The target is PTS lactose/cellobiose transporter subunit IIA from Sneathia.

Target sequence: MTYEEISEKAMELIMCSGESKVHSMNAIKASKEYDFDTAKEEIKKANKAFSNAHEIQNELLTEETKTGKSLTNILMVHAQDHLSMALMLKDNAIEIIDVYKKIKELEEKI

Starting binder: QSKFSPQSELIAELVANIIAAAAKKGDPKSTKRLLKFLKYAAKQSGLTPKVAEKIIKRLKNGDKEALKEARDIIRDVQ

Predicted starting complex, target first:
């Protein structure tokens, strides 16, 4: 892969990771309003966007394995940070939803 | 985001320059993929996909103001 091709893949990773982060944030926002149906749907969308990013990552791993040539440039390193942040935000959003479910349950007992 | 890190500014400049170079070359496959990214960035800035389409057309012609506009919307997603 050329520098340009690697950079385009990096931009695609940033885009898919960003879409996942948006949906994770929407899930948190919905859970603050106790709208757990919307929160659940937004997590599904975050998972789908993250899966698309993971497919791009698998393509890059397959290409590097076949050629033995590094596909790393500074933009790709930046893109990997976005991928990791998207995963962490998604996992944390799931935990935050569970916290708001517990808060609502406790409020109903008072 | 109202705060932009120095890293976000440098990455946005790099990405905008890559998109501009690809637009000037005119490769249809690269232009299509890079337009998709630019549309995503425009949307995250509260803009329409048509803004991205106009920016890429102006970048094909070497428009330096389009390069600055591209950098600004790309920065928001870095």

All structures and outcomes here are computed predictions, untested by experiment.

Q: The starting binder is the first template. Its Leu34 touches target Glu8 and Met11, and its Phe37 touches target Met11 and Ile14. What does L34H+F37M do?

A: It is predicted to be very harmful. The candidate cannot be placed reliably on the target. Losing hydrophobic bulk is a plausible cause, though neither substitution is tested alone.

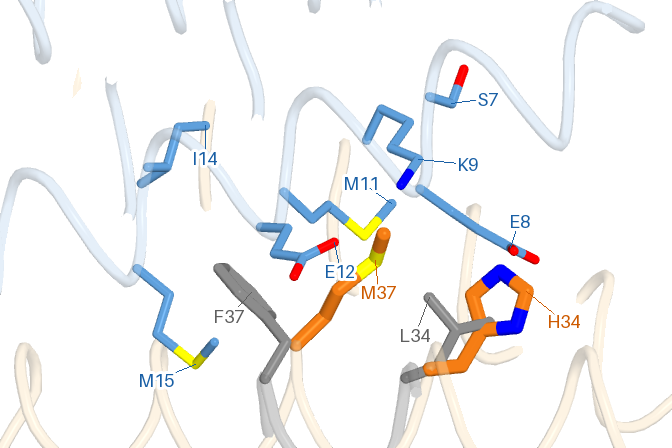
L34H+F37M overlaid on the template's pose near target Glu8, Met11 and Ile14, with old side chains gray, new ones orange and target residues blue. Each close-up shows one of several predicted models, with close polar atoms joined by dashes; the text follows the consensus of the predictions, so the two can differ.

Q: Binder Ile11 rests against target His78, Ala21 has no steady partner, and Gln78 hydrogen-bonds to target His78 and His82. How does I11M+A21K+Q78M fare?

A: This candidate is predicted to be helpful and becomes the template. Binder Met11 spans target Ile74, Leu75 and His78, while Lys21 forms a salt bridge with target Glu4. Binder Met78 meets target Ile14, its backbone bonding to both histidines. Wider nonpolar contact and charge pairing may both contribute.

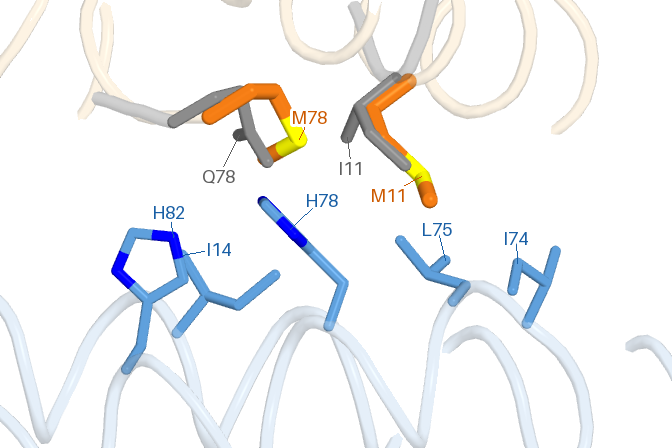
I11M+Q78M beside target Ile14, Ile74, Leu75, His78 and His82.

Q: What about I18A+V77T, where binder Ile18 lies against target Met11 and Val77 grazes target Ile14 and His82?

A: The pair is predicted to be harmful. Ala18 hardly reaches target Met11, Thr77 keeps the same faint contacts, and binder Leu34 leaves target Glu8. Alanine is probably too short to cover the methionine.

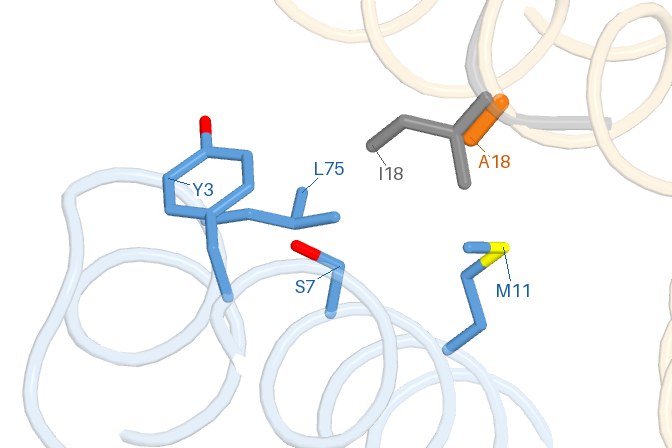
I18A with target Tyr3, Ser7, Met11 and Leu75.

Q: Binder Met11 covers target Ile74, Leu75 and His78, and Tyr40 covers target Met15, Gly18 and Glu19. What follows from M11S+Y40E?

A: A strongly harmful effect is predicted. Ser11 retains only target His78, and Glu40 only target Met15. Binder Ile18, Ser30 and Lys36 also lose contacts. Both patches likely suffer from reduced packing, and Glu40 may repel target Glu19.

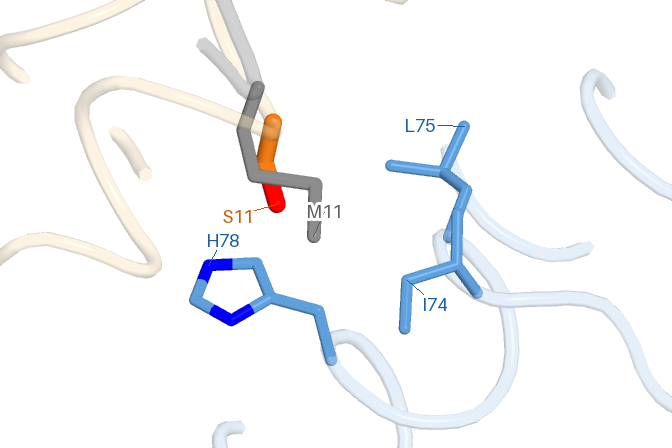
M11S near target Ile74, Leu75 and His78.

Q: Binder Ile18 touches target Met11, and Met78 touches target Ile14. How does I18M+M78H compare?

A: It is predicted to be very harmful. Met18 adds target Ser7, and the new histidine hydrogen-bonds to target His78 and His82 but loses Ile14. Binder Leu34 also loses target Glu8. The polar contacts may be a poor exchange for nonpolar packing.

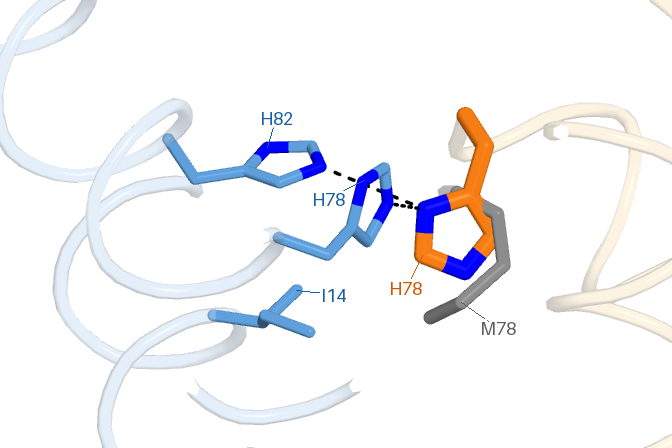
M78H beside target Ile14, His78 and His82.

Q: Binder Gln1 has no regular partner, Gln7 hydrogen-bonds to target His78, and Met11 covers target Ile74, Leu75 and His78. What does Q1S+Q7H+M11I change?

A: The set is predicted to be harmless, with no real gain, so the template stays. Ser1 and His7 make no lasting contact, and Ile11 keeps only target His78. This suggests that neither the Gln7 bond nor methionine's extra reach is essential.

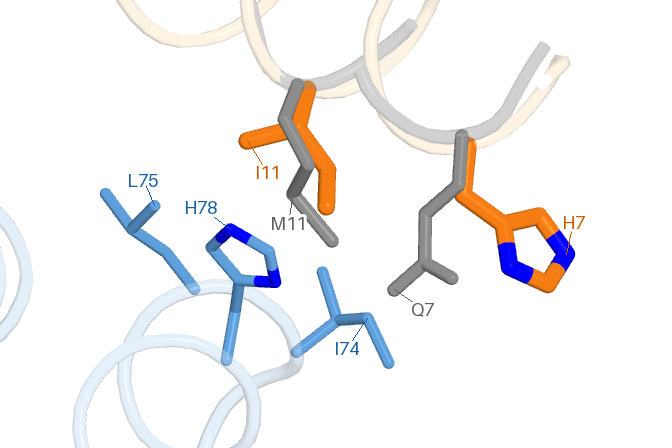
Q7H+M11I with target Ile74, Leu75 and His78.

Q: Ala22, on the binder's first helix, has no steady target contact. What happens with A22Q?

A: This substitution is predicted to be helpful and joins the template. Gln22 lies against target Glu4 and hydrogen-bonds to Glu8. Binder Ile18 gains target Tyr3 and Ser7, although binder Met11 loses target Leu75 and Leu34 loses target Met11. The longer side chain probably helps by bringing a hydrogen-bond donor to the acidic patch.

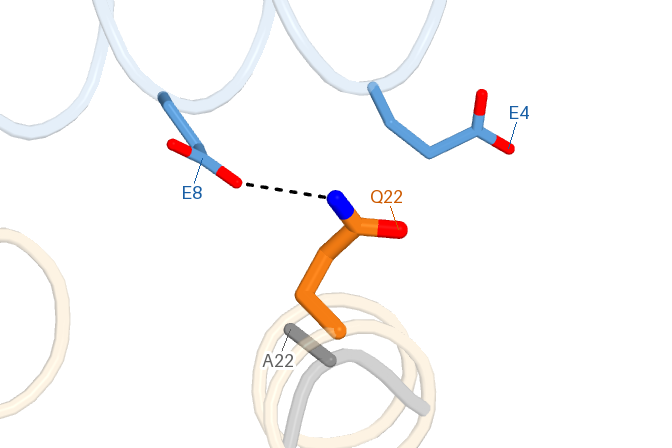
A22Q beside target Glu4 and Glu8.

Q: Binder Gln22 meets target Glu4 and Glu8, Lys36 meets target Met15, and Tyr40 covers target Met15, Gly18 and Glu19. What of Q22R+K36R+Y40W?

A: Together they are predicted to be harmful. All keep their partners, Arg22 forms a salt bridge with target Glu8, and Trp40 hydrogen-bonds to target Glu19. Binder Arg33 and Leu34 gain contacts too, so the contacts do not explain the decline.

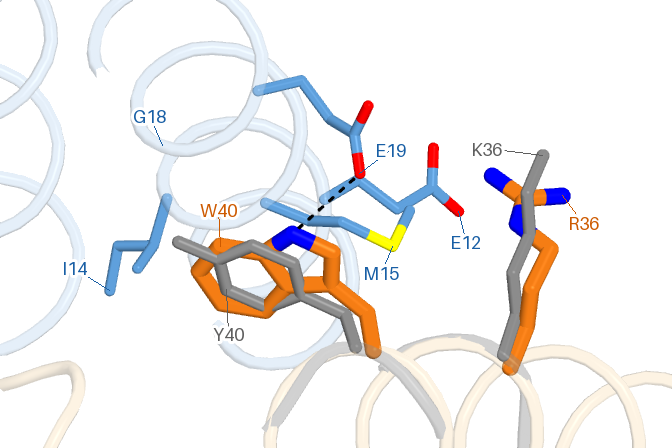
K36R+Y40W near target Met15, Gly18 and Glu19.

Q: Neither Pro6 in the binder's first helix nor Asp76 in its fourth steadily touches the target. How does P6K+D76Y fare?

A: The pair is predicted to be helpful, giving a new template. Lys6 and Tyr76 also lack steady partners, so contacts offer no explanation. Replacing proline might favor the helix.

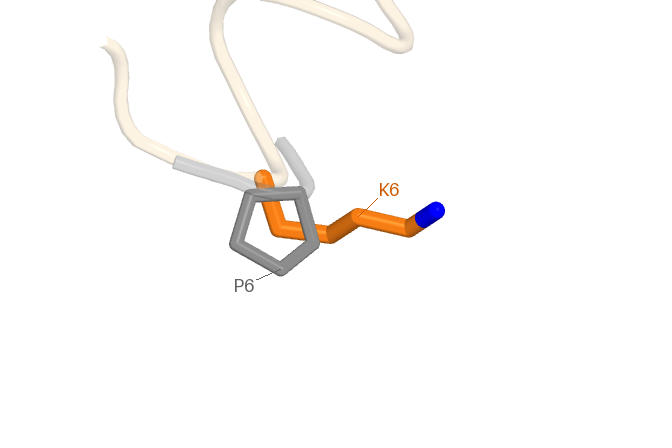
P6K, with no target residue close enough to draw.

Q: Binder Leu14 brushes target Tyr3, Ile74 and Leu75, while Arg33 forms a salt bridge with target Glu8. What does L14K+R33I do?

A: It is predicted to be harmless but no improvement, and is not kept. Lys14 hydrogen-bonds to target Tyr3 and touches Ile74, while Ile33 rests on target Glu8 and Glu12. These gains may offset the lost salt bridge.

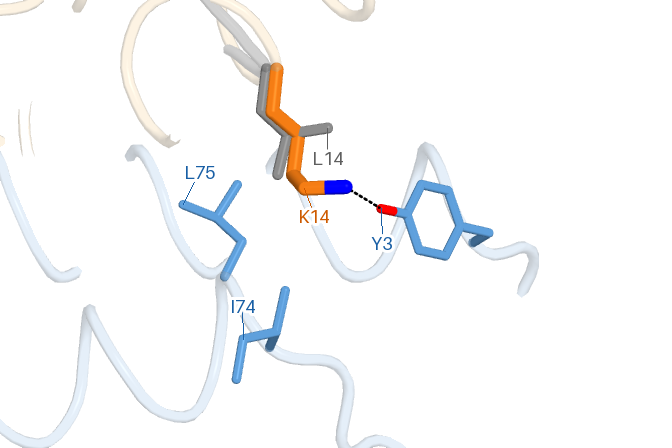
L14K with target Tyr3, Ile74 and Leu75.

Q: Binder Met11 touches target Ile74 and His78; Ile18 touches target Tyr3, Ser7 and Met11; and Tyr40 covers target Met15, Gly18 and Glu19. What comes of M11A+I18W+Y40I?

A: The combination is predicted to be severely harmful. Ala11 disengages, Trp18 loses target Tyr3, and Ile40 keeps only target Glu19. Despite gains on the second helix, binder Val15 and Gln22 lose contacts, suggesting that the first helix fits less well.

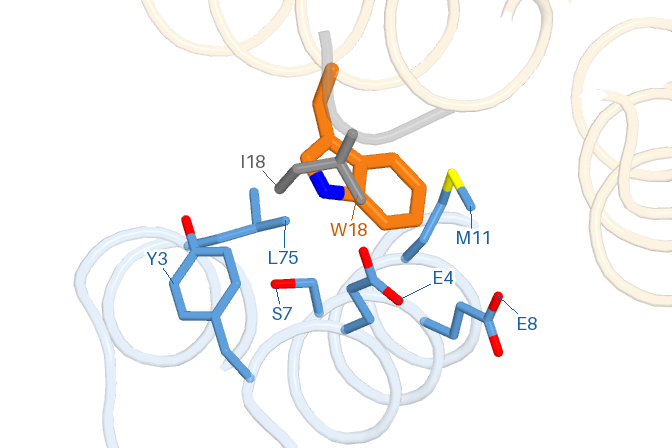
I18W among target Tyr3, Ser7, Met11 and Leu75.

Q: Binder Leu14 skims target Tyr3, Ile74 and Leu75, and Gln44 skims target Val22. How about L14P+Q44L?

A: This candidate is predicted to be very harmful. Neither new residue holds a contact, and binder Phe37 loses target Ile14, though binder Met11 and Tyr40 gain interactions. Proline, lacking a backbone hydrogen-bond donor, probably disrupts the first helix.

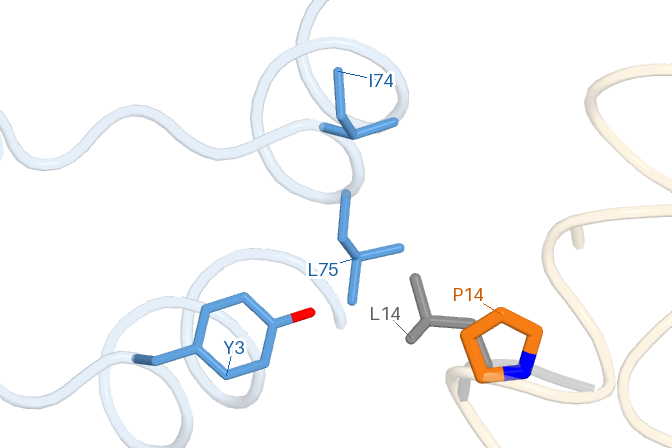
L14P near target Tyr3, Ile74 and Leu75.

Q: Binder Ile18 sits against target Tyr3, Ser7 and Met11, and Met78 against target Ile14. What results from I18Q+M78Y?

A: The effect is predicted to be strongly harmful. Tyr78 keeps methionine's contacts and adds target Met11 and Leu75, and other binder residues gain packing, but Gln18 retains only target Tyr3. A polar residue at 18 may cost more than these gains repay.

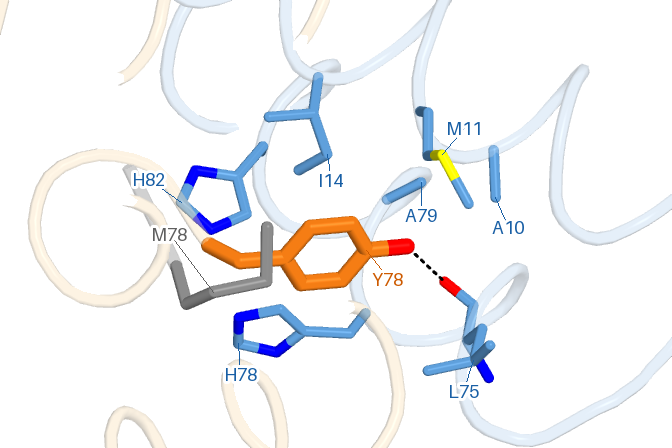
M78Y among target Met11, Ile14, Leu75, His78 and His82.

Q: Binder Lys21 forms a salt bridge with target Glu4, and Val77 lightly touches target Ile14 and His82. What does K21N+V77Q bring?

A: It is predicted to be harmful. Asn21 loses target Glu4, while Gln77 remains marginal. The missing charge pair is the likelier cause.

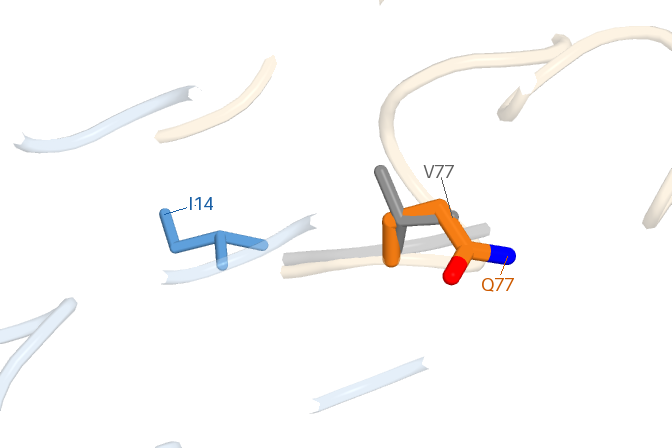
V77Q beside target Ile14.

Q: Binder Gln22 contacts target Glu4 and Glu8, Leu34 target Glu8, and Lys36 target Met15. How does Q22Y+L34Y+K36L compare?

A: These substitutions are predicted to be harmful. Tyr34 hydrogen-bonds to both glutamates and reaches target Met11, but Tyr22 loses the Glu8 bond and Leu36 only grazes Met15. Binder Lys21 loses its salt bridge, perhaps because the rings crowd the acidic patch.

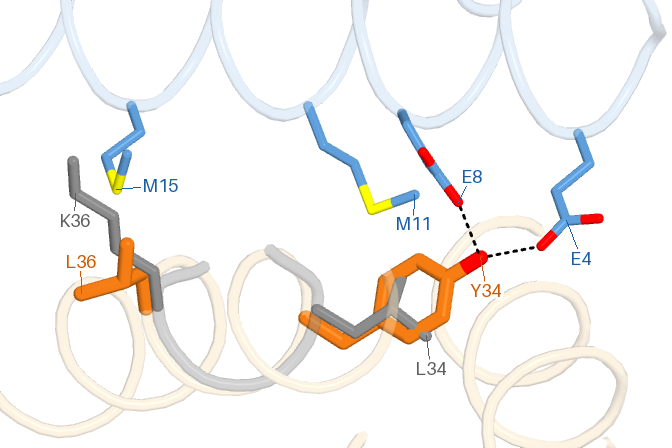
L34Y+K36L with target Glu4, Glu8, Met11 and Met15.

Q: Binder Leu34 leans on target Glu8, and Phe37 on target Met11 and Ile14. What happens with L34V+F37R?

A: The change is predicted to be very harmful. Val34 loses contact, and Arg37 pairs with target Glu8 and keeps Met11 but loses Ile14. Binder Lys25 pairs with target Glu4, while binder Ile18 loses its packing. Salt bridges apparently cannot replace this hydrophobic center.

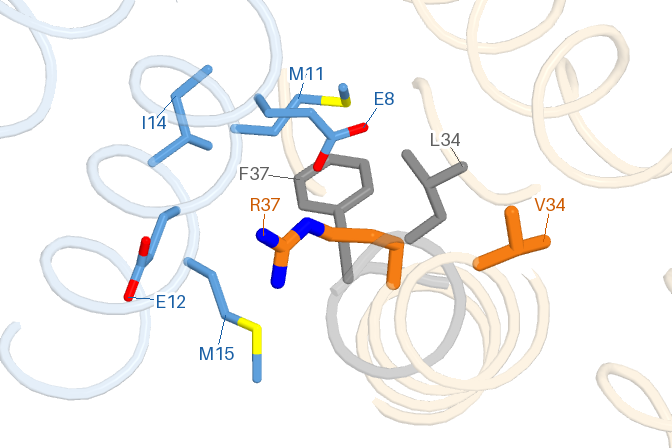
L34V+F37R near target Glu8, Met11 and Ile14.

The best design carries P6K+I11M+A21K+A22Q+D76Y+Q78M and is predicted to be far better than the start, with a confidently modelled interface.

Final sequence: QSKFSKQSELMAELVANIIAKQAKKGDPKSTKRLLKFLKYAAKQSGLTPKVAEKIIKRLKNGDKEALKEARDIIRYVM

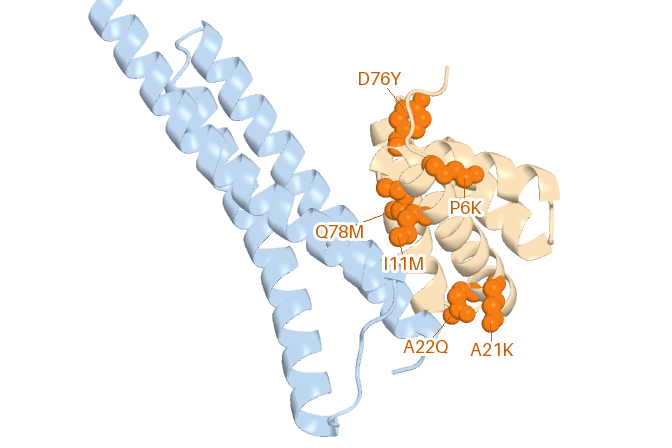
The final complex, with the target pale blue, the binder pale orange and side chains that differ from the start as orange spheres.

The predictions favor a hydrophobic center, with binder Val15, Ile18, Ile19 and Phe37 around target Met11, and Phe37 and Met78 against target Ile14. On the flanks, binder Tyr40 covers target Met15, Gly18 and Glu19, while methionine or isoleucine at binder position 11 meets target His78. Target Glu4 and Glu8 suit positive charges and hydrogen-bond donors, supplied by binder Lys21, Gln22, Ser30 and the apparently replaceable Arg33, with Leu34 packed alongside.

The predictions disfavor proline within the first helix, very small residues at binder position 11, and trading central packing for polar contacts. Every candidate replacing binder Ile18, Leu34, Phe37 or Tyr40 fares worse, although each carries several substitutions, so individual blame remains uncertain.